Scientist: The binder covers a surface of strands, loops and short helices on CheD, a probable chemoreceptor glutamine deamidase from unclassified Desulfobacteraceae.

The target sequence is MRESVKGKHKHIIIEPGEYSASDNNAILSTILGSCVAVCLYDPIRKVIGMNHIMISRYRQDEDQDICKIKGGEVGFCAMDLLIDDMLKKGAGRSNLLAKAFGGASLFKPYDECFISYCVGEENVRFVQDYLKKHSIRMVAHDLGGESGRRIRFCSDDFSVMVKKIHKTSGSKLICRDNTCWNKICENP

The starting 64-residue minibinder is SRFERVMEAVERLRERGEAEVEWDRDEEGNILLVHVRRRGVSFTILIRYRRVGDRWELLRLAPV

Backbone model:
């Protein structure tokens, strides 16, 4: 987790599996693909927090022990830990509101394609179920779809700026210096 | 180089229809998001990289 100070705000970049809460001027930011960020806030006590939830059962081609080490359990802890940290900073449990973002997925229909274990959809379902079970109202969201997202959560007004990441021909951007990389990127 | 090997792997996935990419840029440099689909599992990888002199430097490779 990286921090900097710019003008009146502390800027905190939240990496996968991380979380942070703040009771003063802060901007929390992250980049999301199939992971989900939950932006929690107490508008009365002026406390915000954000996590970057990563639940993955992908390890078919690698060590299965990592899958057993509980991507789901890490996701579960991310919500509980964030809430606990916000309460320690003075938030009221009954005041918490949520905004949720991410959960992008890409798949093609196929004979064996049962996209029930798409990481993006699993993260979305987990967050929705958690918020409902714990009576935390989700007042805004931008979940699912096929695009990555950049988000910034501002303590001043509890707003979340969402910027969808551009689909592009990677070959043009990666190869603009006309290096040997052009040959790798030009393969459609 | 490590960057070149990573990008070759990405292109191989794209050739097989197992990945799609998105590009962005910020103050740290280039960002490539690789949406992977293999064997019924779908997830996203972030690649941060930048130009340093006449070479590409891989800054980060992580799930997102």
């Amino acid at each position: 987790m990286r921090e900097s100070v710019k003008g009146k705000h502390k800027h905190i970049i939240i990496e996968p599996g991380e979380y942070s809460a703040s009771d003063n001027n802060a901007i929390l930011s992250t980049i999301l693909g199939s992971c989900v960020a939950v932006c929690l806030y107490d508008p009365i006590r002026k406390v915000i927090g954000m996590n970057h939830i990563m639940i993955s059962r992908y390890r078919q081609d690698e060590d299965q022990d990592i899958c057993k080490i509980k991507g789901g359990e890490v996701g579960f802890c991310a919500m509980d830990l964030l809430i606990d940290d916000m309460l320690k900073k003075g938030a009221g449990r009954s005041n918490l509101l949520a905004k949720a973002f991410g959960g992008a997925s890409l798949f093609k229909p196929y004979d064996e394609c049962f996209i029930s274990y798409c990481v993006g959809e699993e993260n979305v379902r987990f967050v929705q179920d958690y918020l409902k079970k714990h009576s935390i109202r989700m007042v805004a969201h931008d979940l699912g779809g096929e695009s990555g997202r950049r988000i910034r959560f501002c303590s001043d007004d509890f707003s979340v700026m969402v910027k969808k990441i551009h689909k592009t021909s990677g070959s043009k951007l990666i190869c603009r210096d006309n290096t040997c990389w052009n040959k790798i990127c030009e393969n459609p | 180089s490590r960057f070149e090997r990573v990008m070759e792997a990405v292109e191989r996935l794209r050739e097989r229809g197992e990945a799609e990419v998105e590009w962005d840029r910020d103050e740290e440099g280039n960002i490539l998001l690789v949406h992977v689909r293999r064997r019924g599992v779908s997830f996203t990888i972030l690649i941060r990289y930048r130009r340093v002199g006449d070479r590409w430097e891989l800054l980060r490779l992580a799930p997102v």

Colleague: All structures here are computed, as is every verdict on whether binding rises, falls or holds. Each step replaces binder residues in the current lead, initially the starting design.

Scientist: Asp24, in strand 1, forms a salt bridge with target Arg150 and touches target Ile165. What happens to binding with Asp24→Asn?

Colleague: It is predicted to weaken, and no reliable pose emerges. Asparagine keeps the size but drops the charge, so the salt bridge probably matters.

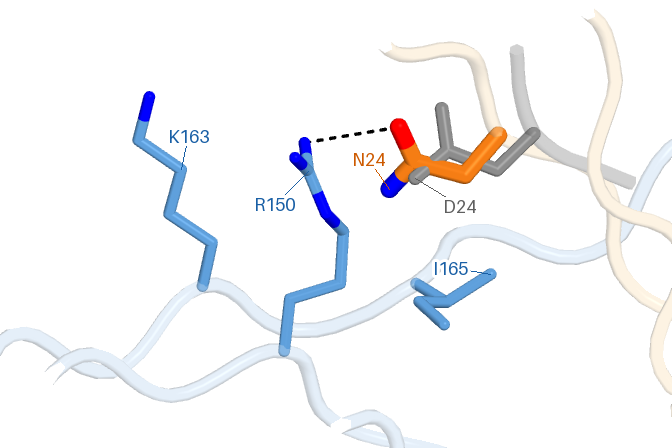
Asp24→Asn near target Arg150, Lys163 and Ile165, with the old side chain gray, the new one orange and target residues blue. The close-ups each come from a single predicted structure, whose polar contacts are dashed; a bond that most other predictions lack is treated as absent in the text.

Scientist: Consider Arg14→Glu, at a helix position without a lasting target contact. Does it raise, lower or preserve binding?

Colleague: It preserves predicted binding. Glutamate finds no steady partner either, and is not carried forward.

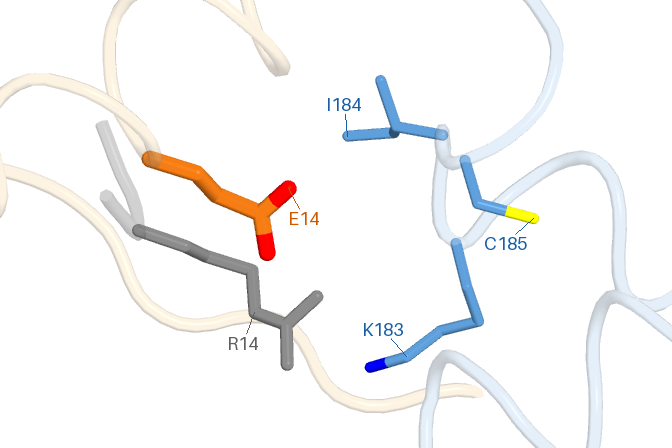
Arg14→Glu near target Lys183, Ile184 and Cys185.

Scientist: Val41, in strand 3, rests against target Tyr58 and Tyr117. Does Val41→Ile compromise recognition?

Colleague: No, predicted recognition improves, making this the current lead. Isoleucine only grazes Tyr117, but binder Gly40 gains a hydrogen bond to target Ser116, and binder Trp56 meets target Trp181. The benefit may be indirect.

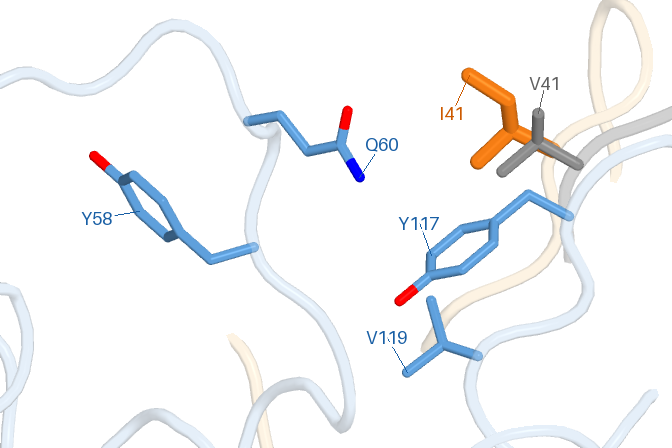
Val41→Ile near target Tyr58, Tyr117 and Val119.

Scientist: In the helix, Glu4 and Arg14 brush target Asn178 and Ser171, while Glu15 is free. Ser42 pairs its backbone with target Tyr117 and Val119 and touches Cys118. What happens with Glu4→Lys, Arg14→Tyr, Glu15→Val and Ser42→Thr?

Colleague: Modelled binding gets weaker. All three helix replacements gain contacts, but Thr42 loses target Cys118, and binder Phe3 and Trp56 leave target Trp181. No single replacement can be blamed.

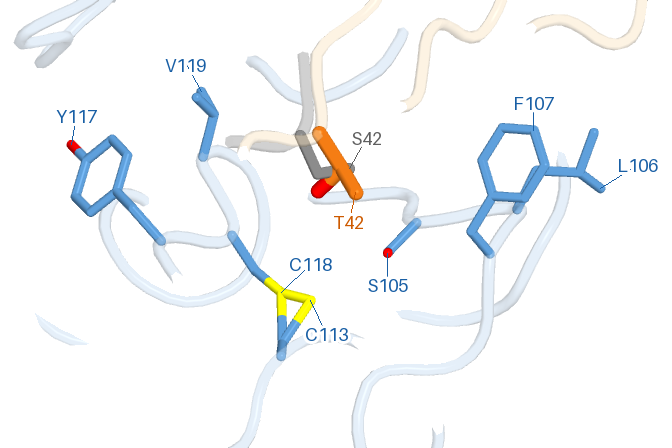
Ser42→Thr near target Tyr117, Cys118 and Val119.

Scientist: Glu22 bonds to target Gly148's backbone and lies against Ser147 and Ile165 through Lys167. Trp56 touches target Trp181, Asn182 and Cys185, and Arg60 pairs with target Glu15. Consider Glu22→Gln, Trp56→Tyr and Arg60→Glu, with Arg14→Glu. Which way does binding go?

Colleague: Down, in the prediction. Gln22 keeps its contacts, but Tyr56 retains only target Trp181, and Glu60 faces a like charge in target Glu15. Either could contribute.

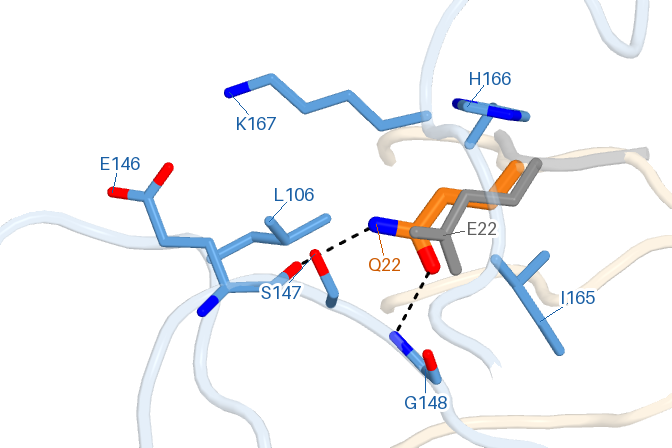
Glu22→Gln near target Glu146, Gly148 and His166.

Scientist: Loop residue Glu28 forms a salt bridge with target Arg2, while Leu32 has no steady partner. Do Glu28→Arg and Leu32→Asn, with Arg14→Asn and Glu22→Tyr, compromise recognition?

Colleague: Yes, computed recognition suffers. Arg28 puts positive charge beside target Arg2, and Tyr22 trades the bond to target Gly148 for one to Glu146. Both are plausible causes. Neither asparagine engages the target.

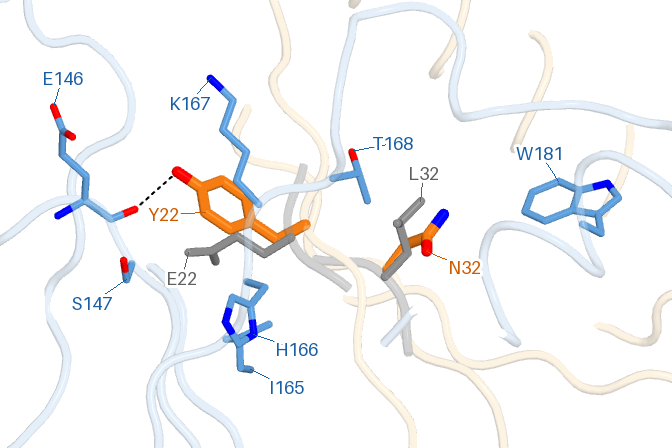
Glu22→Tyr and Leu32→Asn, with target Glu146, His166 and Trp181.

Scientist: Met7 touches target Ile174 and Trp181, Glu20 touches target Leu106, Arg37 pairs with target Asp111, and Leu61 is free. What if we go with Met7→Leu, Glu20→Arg, Arg37→Lys and Leu61→Ala?

Colleague: Predicted binding improves, and all four enter the current lead. Arg20 hydrogen-bonds to the backbones of target Ser105 and Glu146, while Lys37 skims target Leu106, and Leu7 and Ala61 lack steady contacts. Arg20 may explain the gain, but this step cannot isolate it.

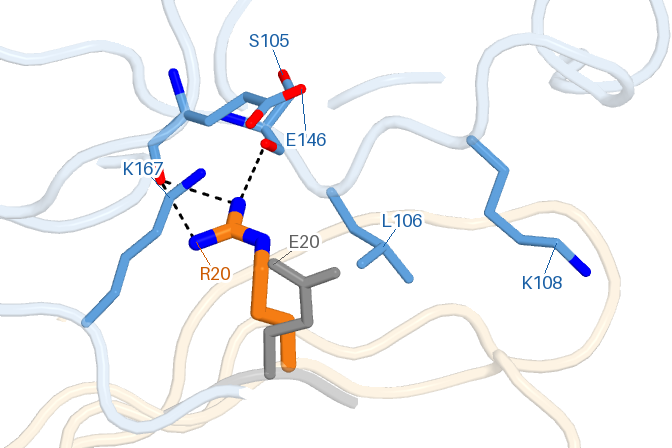
Glu20→Arg near target Ser105, Leu106 and Glu146.

Scientist: Consider Leu33→Gly in strand 2, where leucine sits against target Gly148 and Ile165. Does binding rise, fall or hold?

Colleague: It is predicted to fall sharply, with no dependable pose. Glycine presumably leaves a hydrophobic gap and may loosen the strand.

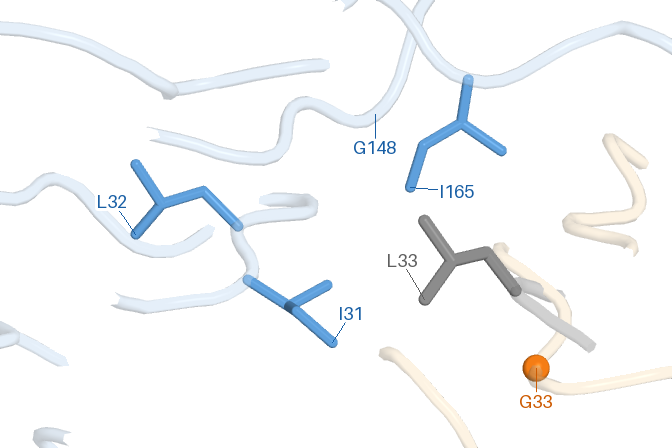
Leu33→Gly overlaid on the earlier pose, near target Ile31, Gly148 and Ile165.

Scientist: His35, on the same strand, leans on target Leu106. Does His35→Gly compromise recognition?

Colleague: Yes, severely, in the model. Glycine scarcely reaches target Leu106 and Phe107, the binder shifts, and Arg20 loses both backbone partners. The ring probably helps seat this target loop.

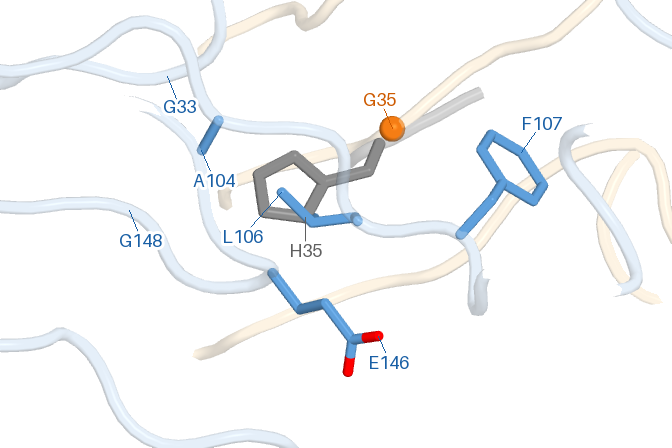
His35→Gly near target Leu106 and Phe107.

Scientist: Ala19, in strand 1, just grazes target Leu106. What happens with Ala19→Pro?

Colleague: Binding is expected to weaken. Proline's backbone gains a hydrogen bond to target Lys167, but neighboring Arg20 loses its bonds. The rigid ring may distort the strand.

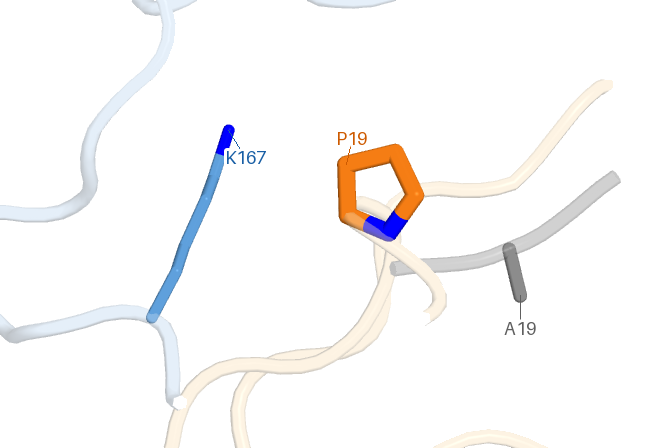
Ala19→Pro near target Lys167, with the old binder overlaid on the new pose.

Scientist: Consider Thr44→Ile in strand 3. Threonine touches target Gly33 and hydrogen-bonds with Ser34 through both backbone and side chain. Is binding raised, lowered or preserved?

Colleague: Predicted binding is greatly lowered. Isoleucine contacts target Gly33, Ser34 and Ala104, but the hydrogen bonds vanish, as do Arg20's. This spot seems to need a small side chain with a hydroxyl.

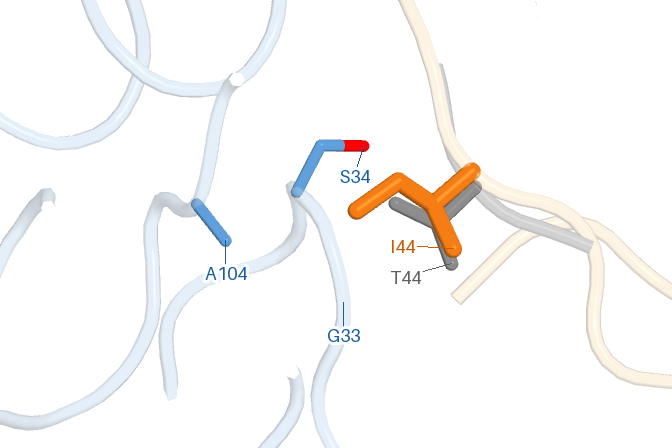
Thr44→Ile near target Gly33, Ser34 and Ala104.

Scientist: Arg51, further along that strand, has no stable target contact. Does Arg51→Gln compromise recognition?

Colleague: No, modelled recognition is about the same, and the current lead stays. Glutamine only brushes target Asn182, suggesting a peripheral position.

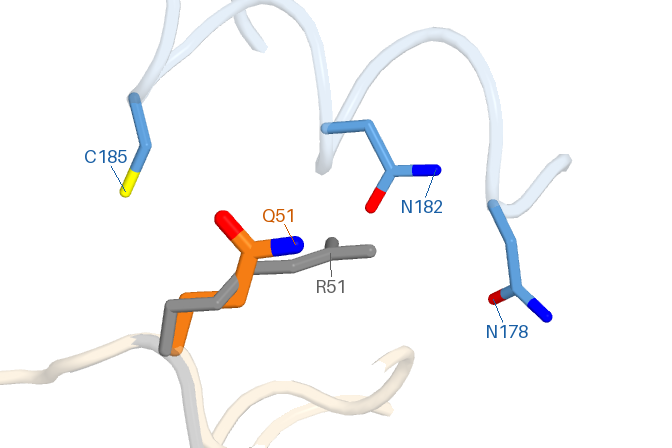
Arg51→Gln near target Asn178, Asn182 and Cys185.

Scientist: Arg14 now lightly touches target Gly170. What happens with Arg14→Val?

Colleague: Computed binding gets weaker. Valine finds no partner, the pose moves, and Arg20 loses its bond to target Ser105. Since glutamate was tolerated, lost positive charge is an unlikely cause. Valine may simply suit the helix less well.

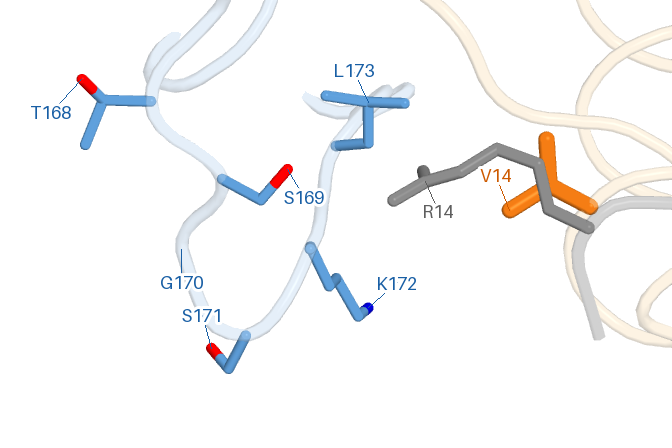
Arg14→Val near target Gly170, Ser171 and Leu173.

Scientist: Val21 grazes target Lys167 and Thr168, Asp24 pairs with target Arg150 and Lys163, and Asn30 and Arg55 are free. Consider Val21→Thr, Asp24→Trp, Asn30→Phe and Arg55→Phe. What does binding do?

Colleague: It drops steeply in the prediction, leaving no trustworthy pose. Losing Asp24's charge is a likely contributor, given the asparagine result, though the other replacements may share the blame.

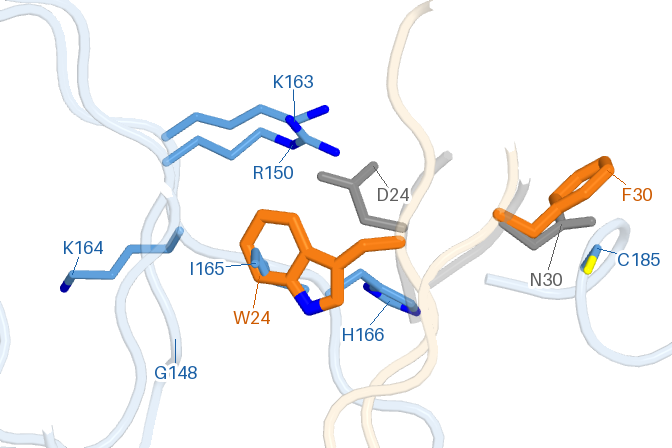
Asp24→Trp and Asn30→Phe overlaid on the earlier pose, with target Arg150, Lys163 and Ile165.

Scientist: Arg20 bonds to the backbones of target Ser105 and Glu146. Does Arg20→Val compromise recognition?

Colleague: Yes, predicted recognition declines. Valine touches target Leu106 and Lys167 but cannot supply those bonds, which supports a role for arginine's long, hydrogen-donating side chain.

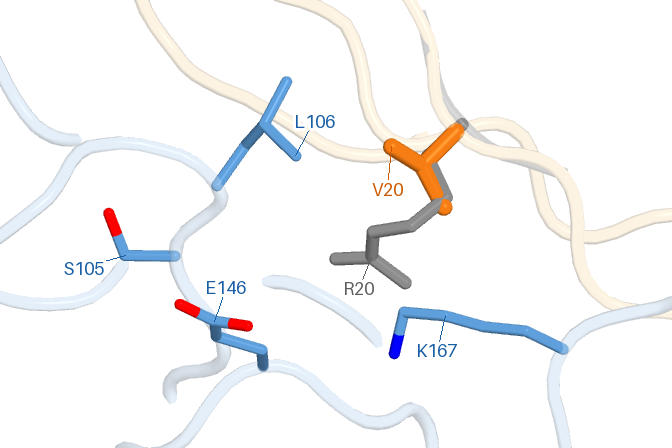
Arg20→Val near target Ser105, Leu106, Glu146 and Lys167.

Scientist: Ser42 still pairs with the backbones of target Tyr117 and Val119 and touches Cys118. What happens with Ser42→Ile?

Colleague: Modelled binding improves, and this becomes the current lead. Isoleucine keeps those contacts and adds target Leu106, Phe107, Glu112 and Ser116. It probably fills a partly hydrophobic hollow that serine left open.

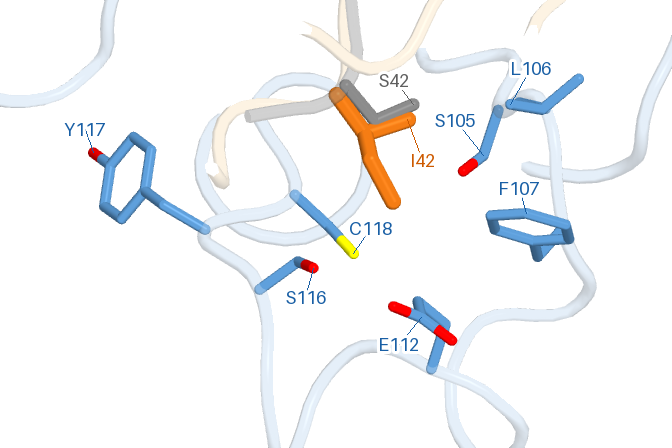
Ser42→Ile near target Leu106, Phe107 and Cys118.

Scientist: Consider Glu22→Asn. Glutamate touches target Ser147 and His166 and bonds to Gly148's backbone. Does the replacement raise, lower or preserve binding?

Colleague: It lowers predicted binding markedly. Asparagine keeps the Gly148 bond and touches target Ile165 and His166, but loses Ser147, while binder Arg20 loses its bonds. Reach or charge may matter. Glutamine and tyrosine appeared only in combinations, so they cannot settle which.

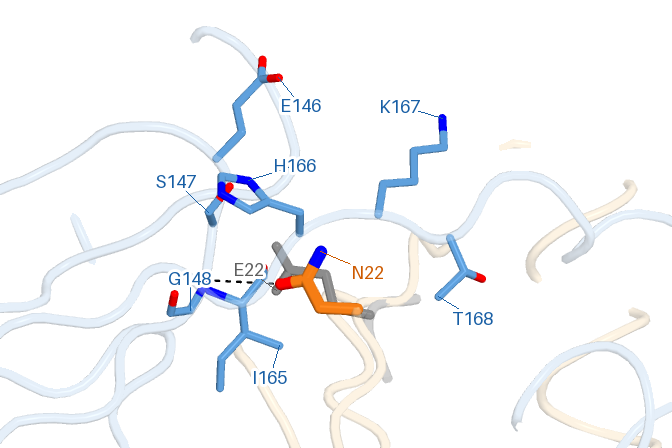
Glu22→Asn near target Ser147, Gly148 and His166.

Scientist: Which design is best overall?

Colleague: The one carrying Met7→Leu, Glu20→Arg, Arg37→Lys, Val41→Ile, Ser42→Ile and Leu61→Ala. It is predicted to bind far better than the start, with a confidently modelled interface.

Its sequence is SRFERVLEAVERLRERGEARVEWDRDEEGNILLVHVKRRGIIFTILIRYRRVGDRWELLRAAPV

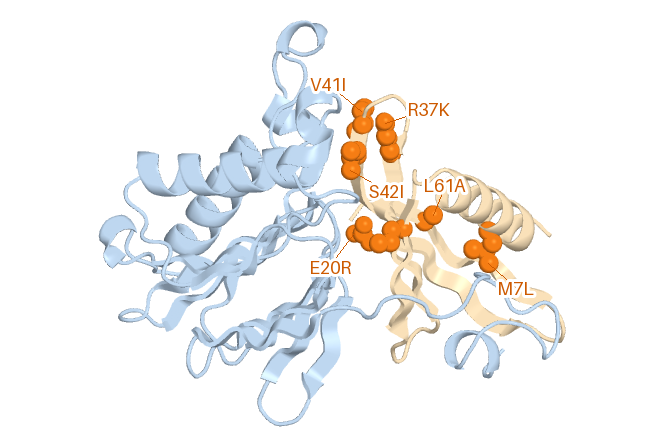
The final complex, with the target pale blue, the binder pale orange and side chains that differ from the start as orange spheres.

Scientist: So what does this target want from a binder?

Colleague: The predictions favor backbone pairing, with binder Trp23 against target His166, binder 42 against target Tyr117 and Val119, and binder Val64 against target Ser34 and Cys35. Around that framework, they favor hydrophobic bulk at binder 33 and 42, isoleucine at 41, and histidine at 35 against target Leu106.

Among polar contacts, they favor Asp24 facing target Arg150, Glu22 beside target Ser147 and Gly148, Arg20 reaching the target backbone, and Thr44's hydroxyl at target Ser34. They disfavor glycine at binder 33 or 35, proline at 19, valine at 14 or 20, asparagine at 22 or 24, and isoleucine at 44. Less certainly, they argue against turning the salt bridges at binder 28 and 60 into like-charge pairs.